# Shaping a minibinder against an archaeal peptidyl-tRNA hydrolase

A histidine projects from the middle of a helix on archaeal peptidyl-tRNA hydrolase, with small alanines to one side and a leucine to the other. That helix forms much of the site approached here by an 87-residue helical minibinder. Every structure and outcome below is predicted, and none draws on binding measurements.

Target sequence: MKQAIVARTDIGMGQGKLAAQVAHASLSAYEKADSQLRRQWKDGGQKKVVLKGESERQLHELAEIADSDGIPNALVRDAGHTQLEPGTVTALAVGPAADDRVDRVTGDLSLF

Starting binder sequence: SEKEKMLELLEKFADAVSDYDKDPDDSKITANLVSRYAKLLNALLDDEDYEFLARDLVDASQAAADEGAEEADKIIDDIRIKIKKVQ

In silico complex, binder last:
């Protein structure tokens, strides 16, 4: 069981903002998971991996793949309180789900 | 107790937010903020009695990044009250 969070590296988020967006995505995707997936992931120690995302388009494409495979996922957007434009997509969380299912969506991406 | 554990983790997160507000460009301070946030979030999700606070913690982290320590502390104060009320 794991959750993969794809965080954009092309938009210059500071580390504090990045952490907040990653956590927002992680929780939002967790809230979309059914109770069995939530329990399994928590029993396994809530494994998270953070991966590099290259563009908003890439994140949307990954979300569509996750949706088609029935994997809980969430895109998050910035509210516009910083240098980012309002509504900027900043992160996508995929899972929690079985490792091989998450890897089919995000397995080609580099660790952050 | 679990309540005492949660309150201790919350206060360490609050301290990390205060430090971050004073020096947001220091890499050790931001790494500590990330660590304290992750530890508290994981602890809240692991306990069904406290899981309802996970969203409030995300809100506090976003306020710390976007608004500053004063706004984050308001949310942290609300979290502290809610932790103390858990049966």
């Amino acid at each position: 069981m794991k959750q993969a969070i794809v965080a954009r590296t092309d938009i210059g988020m500071g580390q504090g903002k990045l952490a907040a967006q990653v956590a927002h995505a992680s929780l939002s995707a967790y809230e979309k998971a059914d109770s069995q997936l939530r329990r399994q992931w928590k029993d396994g120690g809530q494994k998270k991996v953070v991966l590099k995302g290259e563009s908003e388009r890439q994140l949307h494409e990954l979300a569509e793949i996750a949706d088609s495979d029935g994997i809980p996922n969430a895109l998050v957007r910035d509210a516009g309180h910083t240098q980012l434009e309002p509504g900027t997509v900043t992160a996508l969380a995929v899972g929690p789900a079985a490792d091989d299912r998450v890897d089919r969506v995000t397995g080609d991406l580099s660790l952050f | 107790s679990e309540k005492e554990k949660m309150l201790e983790l919350l206060e360490k997160f609050a301290d990390a937010v205060s430090d971050y507000d004073k020096d947001p460009d220091d890499s050790k301070i931001t790494a500590n903020l990330v660590s304290r946030y992750a530890k508290l979030l994981n602890a809240l999700l692991d306990d069904e009695d406290y899981e309802f606070l996970a969203r409030d913690l995300v809100d506090a982290s976003q306020a710390a990044a976007d608004e500053g320590a004063e706004e984050a502390d308001k949310i942290i104060d609300d979290i502290r009250i809610k932790i103390k009320k858990v049966q």

The histidine is target H24, and the binder faces its surroundings mainly with helices 2 and 3. Each round mutates the current lead, the best design so far, and mutations carry forward only when the variant ranks higher. Residues belong to the binder unless identified as the target's.

## Round 1: A38->M and A65->V

A38 in helix 2 has no steady target contact, while A65 in helix 3 rests against target K17. The double mutant ranks higher and becomes the current lead. M38 reaches target A23, and V65 covers target G16 as well as K17. Larger nonpolar side chains probably fill spare room, though either mutation could be responsible.

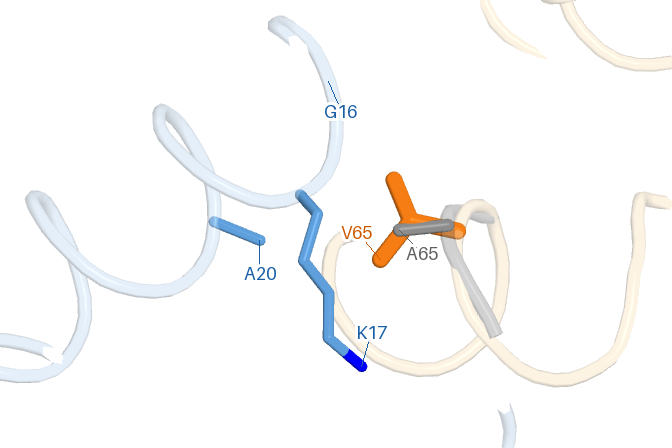
A65->V beside target G16, K17 and A20, with the old side chain gray, the new one orange and target residues blue. These views use one predicted model apiece and draw its polar contacts as dashes; the text follows the consensus of the predictions, so the two can differ.

## Round 2: L45->Y and V58->Q

L45 in helix 2 lies against target Y30 and Q46 and makes a backbone hydrogen bond to target K42. V58 in helix 3 meets target H24 and L27. By the model, this variant is far less likely to bind. No reliable bound arrangement emerges, so its contacts cannot be read. A bulky ring and a polar amide may both fit badly where aliphatic side chains sat.

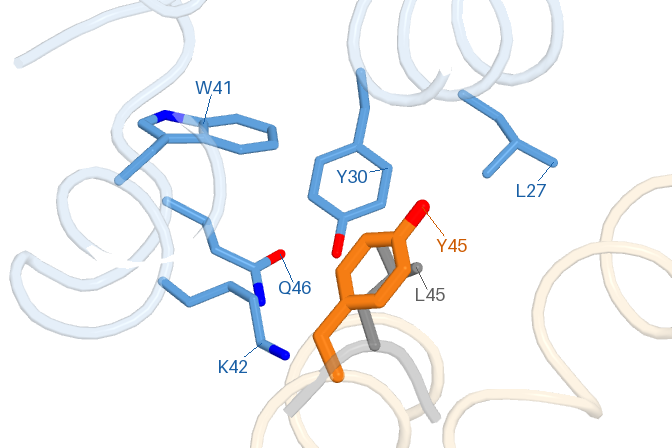
L45->Y among target L27, Y30, W41, K42 and Q46.

## Round 3: Y37->F

Y37 in helix 2 leans on target A23. Removing its hydroxyl leaves the ranking about level, and the lead keeps tyrosine. F37 holds the same contact, while V58 trades target L27 for A23. The ring appears to supply the packing without help from the hydroxyl.

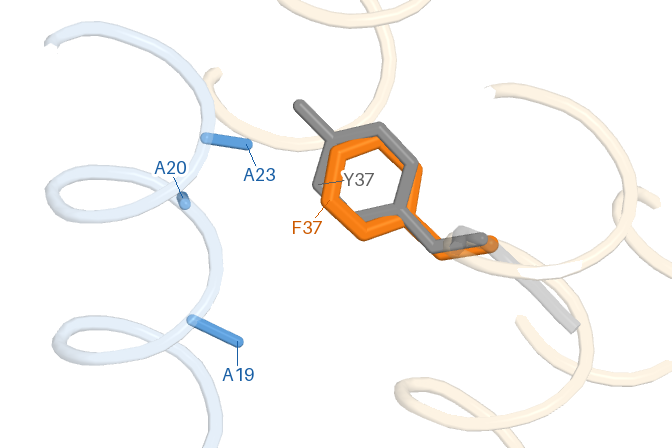
Y37->F near target A19, A20 and A23.

## Round 4: V58->D and D66->E

V58 sits against target H24 and L27. D66, further along helix 3, forms a salt bridge with target K17, touches target H81 and lies near the like-charged target D78. The pair gives a poorer predicted binder.

D58 keeps its packing and hydrogen-bonds to target H24, and E66 adds target T82 to the old contacts. Elsewhere V65 gains target A20, but V34 loses target A19 and Q62 its bond to target Q21. Partly burying a charge at position 58 may cost more than the new bond repays.

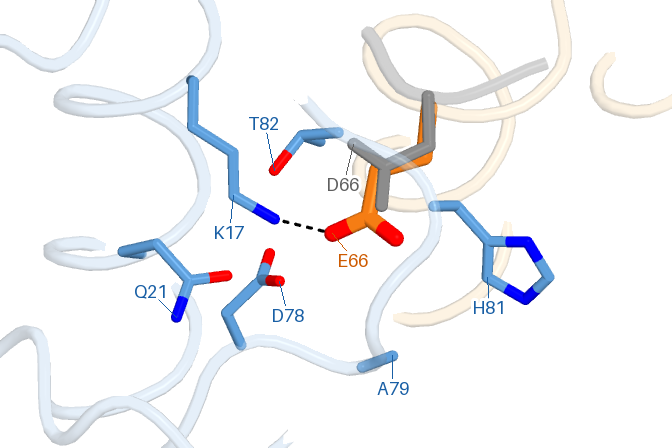
D66->E with target K17, D78, H81 and T82.

## Round 5: R55->P

R55 in helix 3 hydrogen-bonds to target H24 and S28, lies along target L27 and forms a salt bridge with target E31. With proline, the design ranks far lower. Only the contact with target L27 survives. Proline also lacks a backbone amide hydrogen, so it probably strains the helix besides removing those polar links.

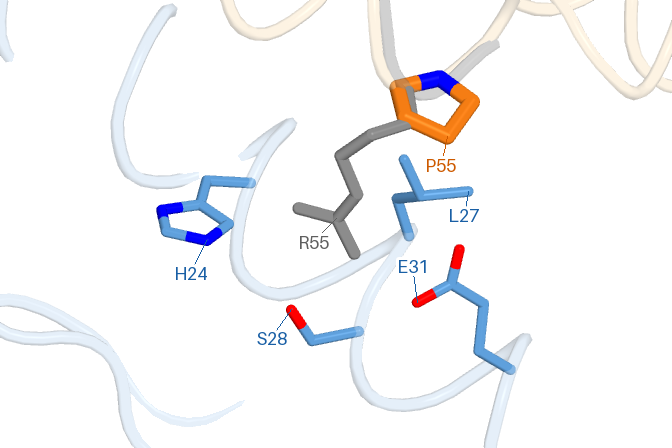
R55->P facing target H24, L27, S28 and E31.

## Round 6: V58->S

V58, nestled against target H24 and L27, now changes alone. The result is a much poorer predicted binder. Serine only grazes those two residues, which suggests that a small polar side chain cannot replace valine's close fit at the centre of the interface.

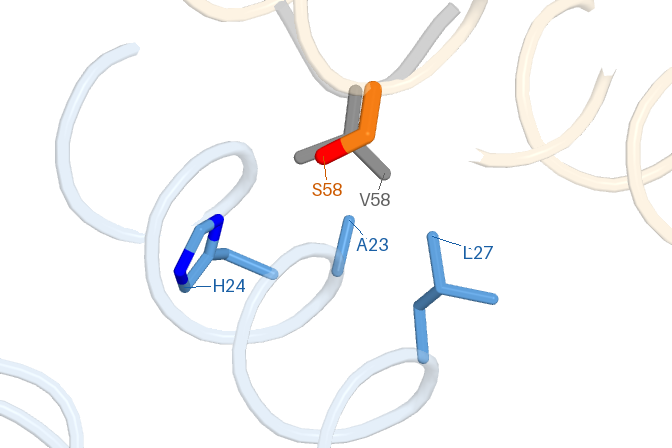
V58->S beside target A23, H24 and L27.

## Round 7: R55->S

Serine replaces the arginine that engages target H24, L27, S28 and E31. This variant ranks lower. S55 makes none of the polar links and scarcely reaches target L27. The drop is smaller than with proline, consistent with both mutations losing arginine's interactions and proline also disturbing the backbone.

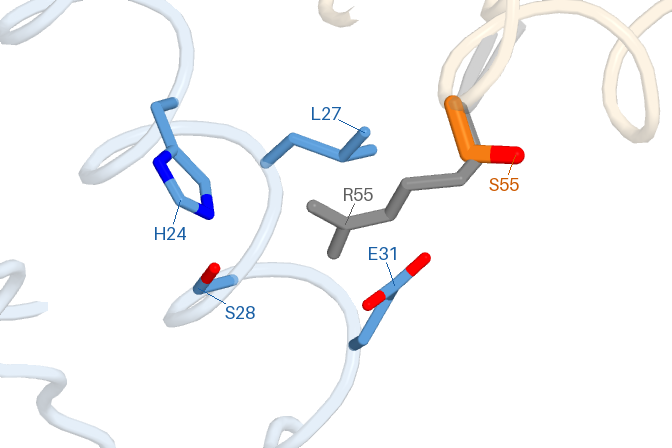
R55->S opposite target H24, L27, S28 and E31.

## Round 8: N42->Q and Q62->A

N42 in helix 2 meets target Q46 through packing and a backbone hydrogen bond, and also bonds to target K48. Q62 in helix 3 hydrogen-bonds to target Q21. Predicted binding is about the same, and neither mutation is kept. Q42 preserves the contacts with target Q46 only, and A62 just brushes target A20. The two lost hydrogen bonds may be worth little, as is common where water competes.

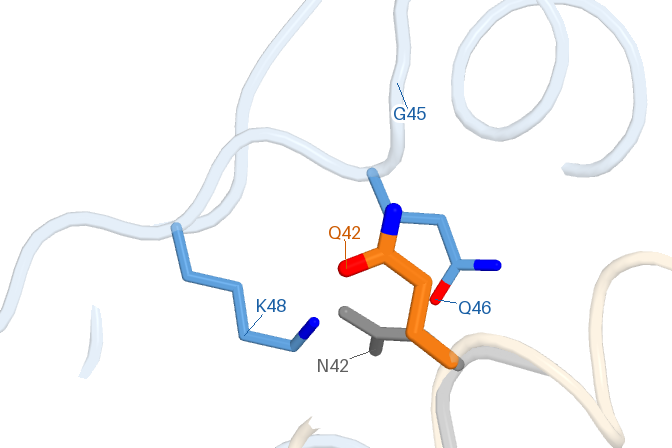
N42->Q next to target G45, Q46 and K48.

## Round 9: S27->M and E67->S

S27 in helix 2 only skims target Q15, and E67 in helix 3 does the same to target H81. The model rates the variant less likely to bind. Neither new residue has a steady target contact, and such faint losses do not explain the result.

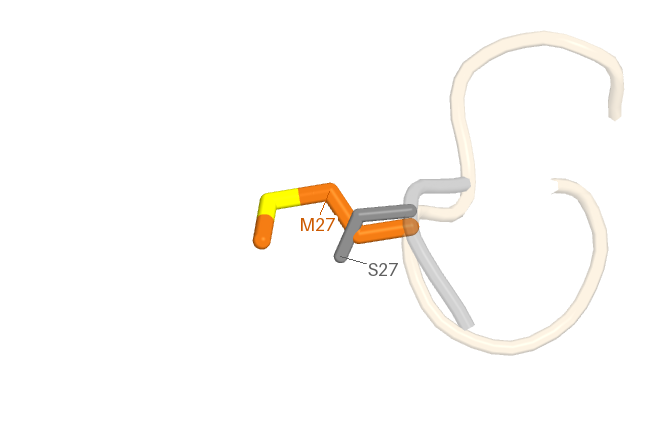
S27->M, with no target residue close enough to draw.

## Round 10: Y37->F and I81->E

Y37 contacts target A23, whereas I81 in helix 4 has no lasting contact with the target. The ranking hardly moves, so the current lead stays. F37 retains target A23, V58 gains it, and E81 remains uninvolved. Again the tyrosine hydroxyl looks dispensable.

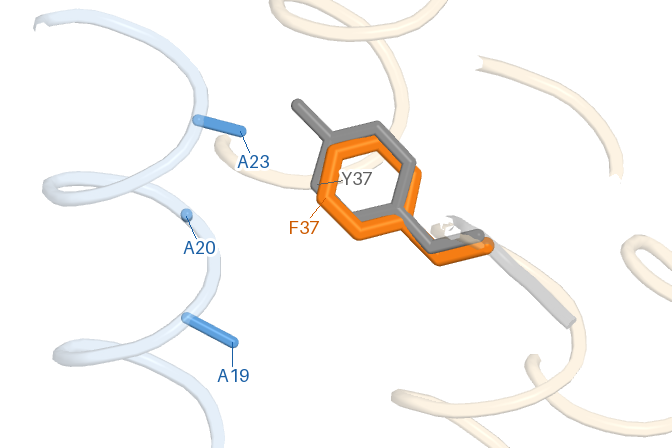
Y37->F alongside target A19, A20 and A23.

## Round 11: S61->L

S61 in helix 3 makes only glancing contact with target A20. Leucine yields a better predicted binder, which becomes the current lead. L61 settles against target A20, and V58 picks up target A23, although V34 loses target A19. The target's small alanines probably leave a nonpolar hollow that leucine is long enough to fill.

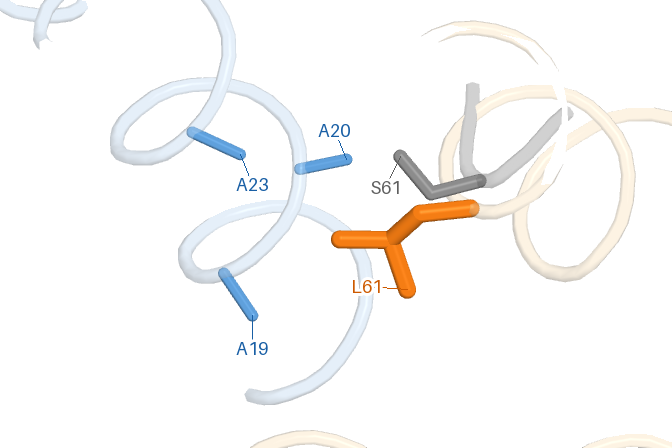
S61->L across from target A19, A20 and A23.

## Round 12: D66->P

D66 pairs its charge with target K17 and rests on target H81. The proline variant ranks lower. P66 has no steady target contact, and Q62 loses its hydrogen bond to target Q21. Both the missing salt bridge and a distorted helix could contribute.

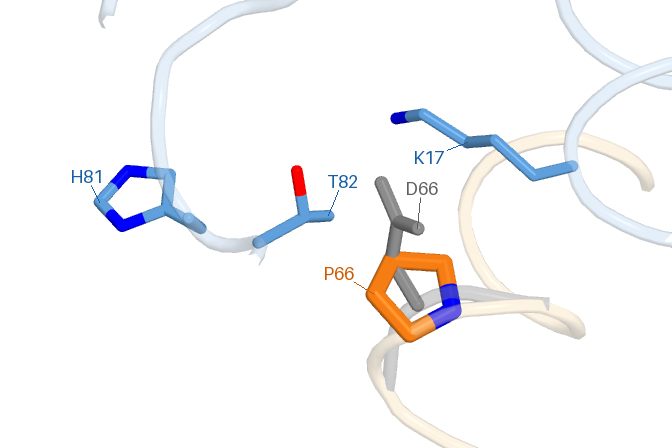
D66->P near target K17, H81 and T82.

## Round 13: N42->K and E51->W

N42 lies against target Q46, with a backbone hydrogen bond between them. E51 in helix 3 touches and hydrogen-bonds to target Y30 and forms salt bridges with target R38 and K42. Together the mutations make binding less likely, by the model. K42 in the binder keeps the packing but loses the bond, and W51 holds no steady contact. Removing an acid from between two positive charges is a plausible cause, though it is not tested alone.

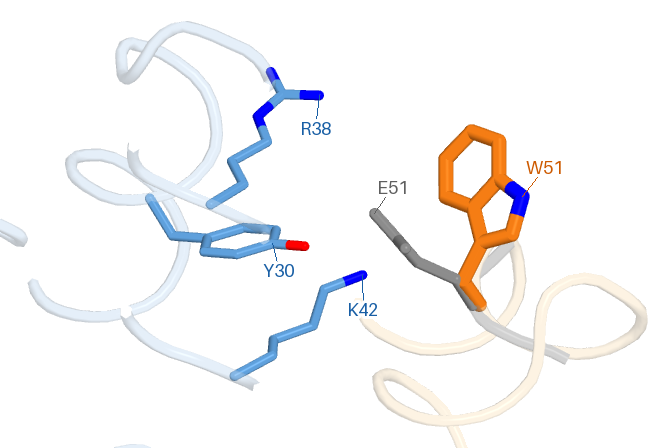
E51->W with target Y30, R38 and K42.

## Round 14: D59->E and L61->V

In helix 3, D59 lightly brushes target H24 and L61 presses on target A20. A poorer predicted binder results. E59 stays as marginal as the aspartate, while V61 only grazes target A20 and A23. Valine's shorter reach is the likelier cause, echoing serine at this position.

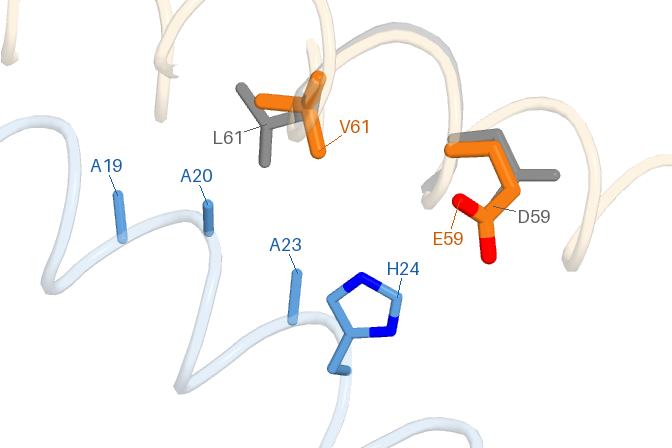
L61->V and D59->E beside target A19, A20, A23 and H24.

## Round 15: L45->Q and V58->S

L45 fits against target Y30 and Q46, and V58 now spans target A23, H24 and L27. This design ranks far below the current lead. Q45 keeps target Y30 and the backbone bond to target K42, but positions 42, 45 and 46 all lose target Q46. S58 scarcely meets target H24 and L27, though V65 gains target A20. Two nonpolar anchors seem to weaken at once.

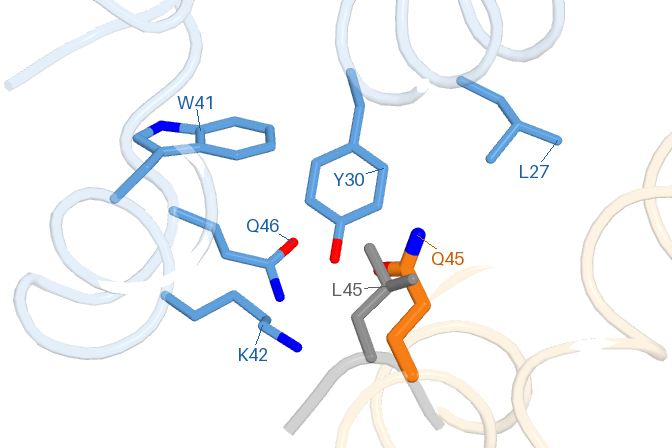
L45->Q among target L27, Y30, W41, K42 and Q46.

## Round 16: Q62->F and E67->D

Q62 hydrogen-bonds to target Q21 and H24 and lies against that histidine, while E67 just reaches target H81. The variant ranks lower. F62 contacts target A20, Q21 and H24 without hydrogen bonds, and D67 has no steady partner. E51 also loses its salt bridge to target R38, and V58 loses target A23. Since alanine at 62 is tolerated in round 8, the ring's bulk may matter more than the missing bonds, though D67 could share the blame.

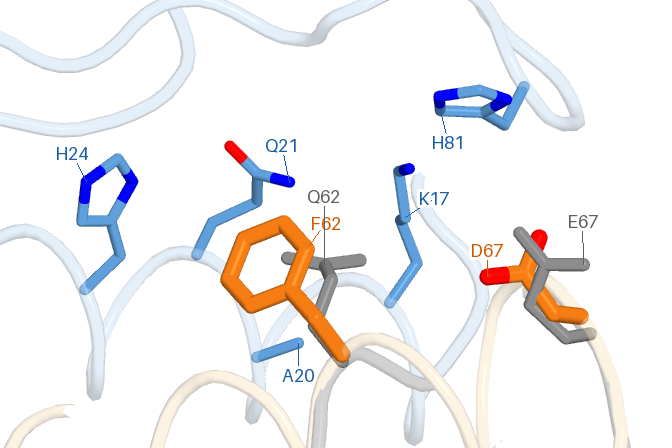
Q62->F and E67->D with target K17, A20, Q21, H24 and H81.

## Round 17: L45->Q

L45, in contact with target Y30, K42 and Q46, is mutated on its own. The model finds this variant much less likely to bind. Q45 retains only the backbone bond to target K42. N42 loses its backbone bond to target Q46, and E51 its salt bridge to target R38. Leucine's nonpolar fit apparently helps seat the neighbouring polar interactions.

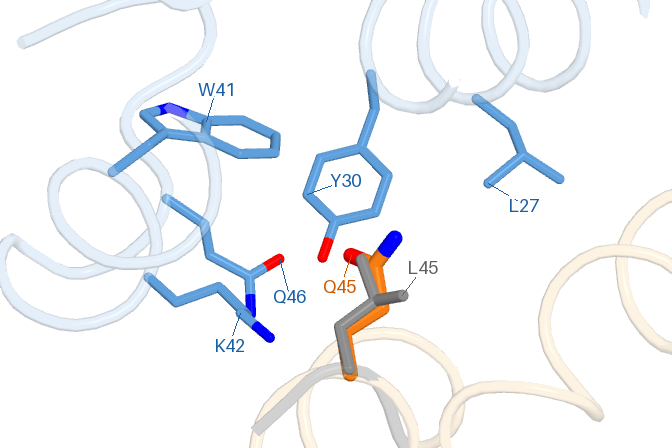
L45->Q facing target L27, Y30, W41, K42 and Q46.

## Round 18: D46->S

D46 in helix 2 hydrogen-bonds to target Q46. The serine variant ranks about equal and is not carried forward. S46 bonds to the same partner, so a negative charge seems unnecessary here.

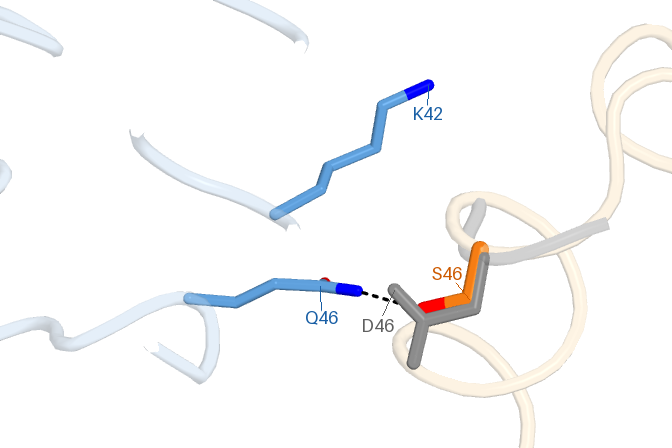
D46->S next to target K42 and Q46.

## Round 19: V65->Y

V65 sits over target G16. Tyrosine makes a far poorer predicted binder. Y65 touches both target G16 and A19, but Y20 in helix 1 loses target G16, and L61 loses target A20. Glycine allows a close approach, and the large ring probably props the surfaces apart.

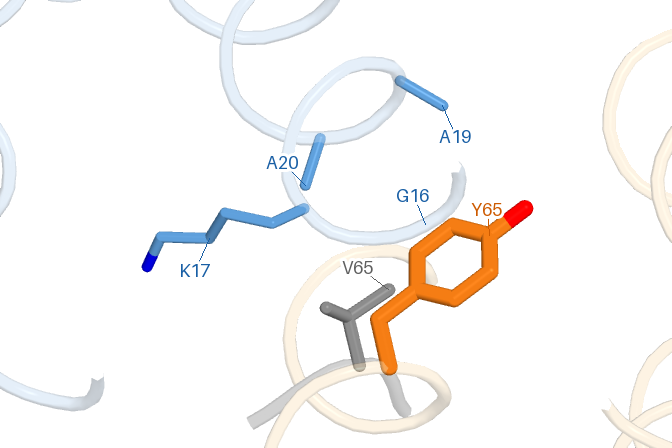
V65->Y beside target G16, K17, A19 and A20.

## The final design

The best design is the lead from round 11, carrying A38->M, S61->L and A65->V. It ranks far higher than the start, and its interface is predicted with confidence. In this model M38 lies against target K48.

Final binder sequence: SEKEKMLELLEKFADAVSDYDKDPDDSKITANLVSRYMKLLNALLDDEDYEFLARDLVDALQAAVDEGAEEADKIIDDIRIKIKKVQ

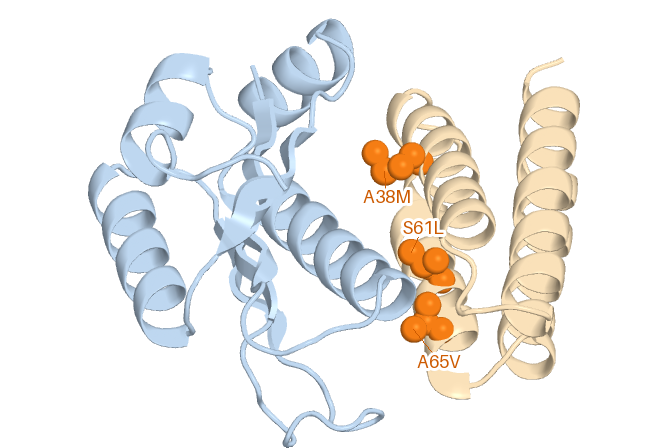
The final complex, with the target pale blue, the binder pale orange and side chains that differ from the start as orange spheres.

## What this target wants from a binder

The predictions favor aliphatic side chains sized to the target's helical surface. Leucine at 45 against target Y30 and Q46, and valine at 58 against target A23, H24 and L27, are the clearest anchors. Leucine at 61 supplies the reach to target A20, while compact valine at 65 suits target G16. Methionine at 38 is supported only together with that valine.

Around this core, the model prefers complementary charges: arginine at 55 for target E31, with hydrogen bonds to target H24 and S28, and probably acids at 51 for target R38 and K42 and at 66 for target K17. Position 37 accepts tyrosine or phenylalanine, and 46 accepts aspartate or serine.

The predictions disfavor polar replacements at 45 and 58, short side chains at 61, proline in helix 3, and a large ring at 65, with less certain warnings against rings at 45, 51 and 62.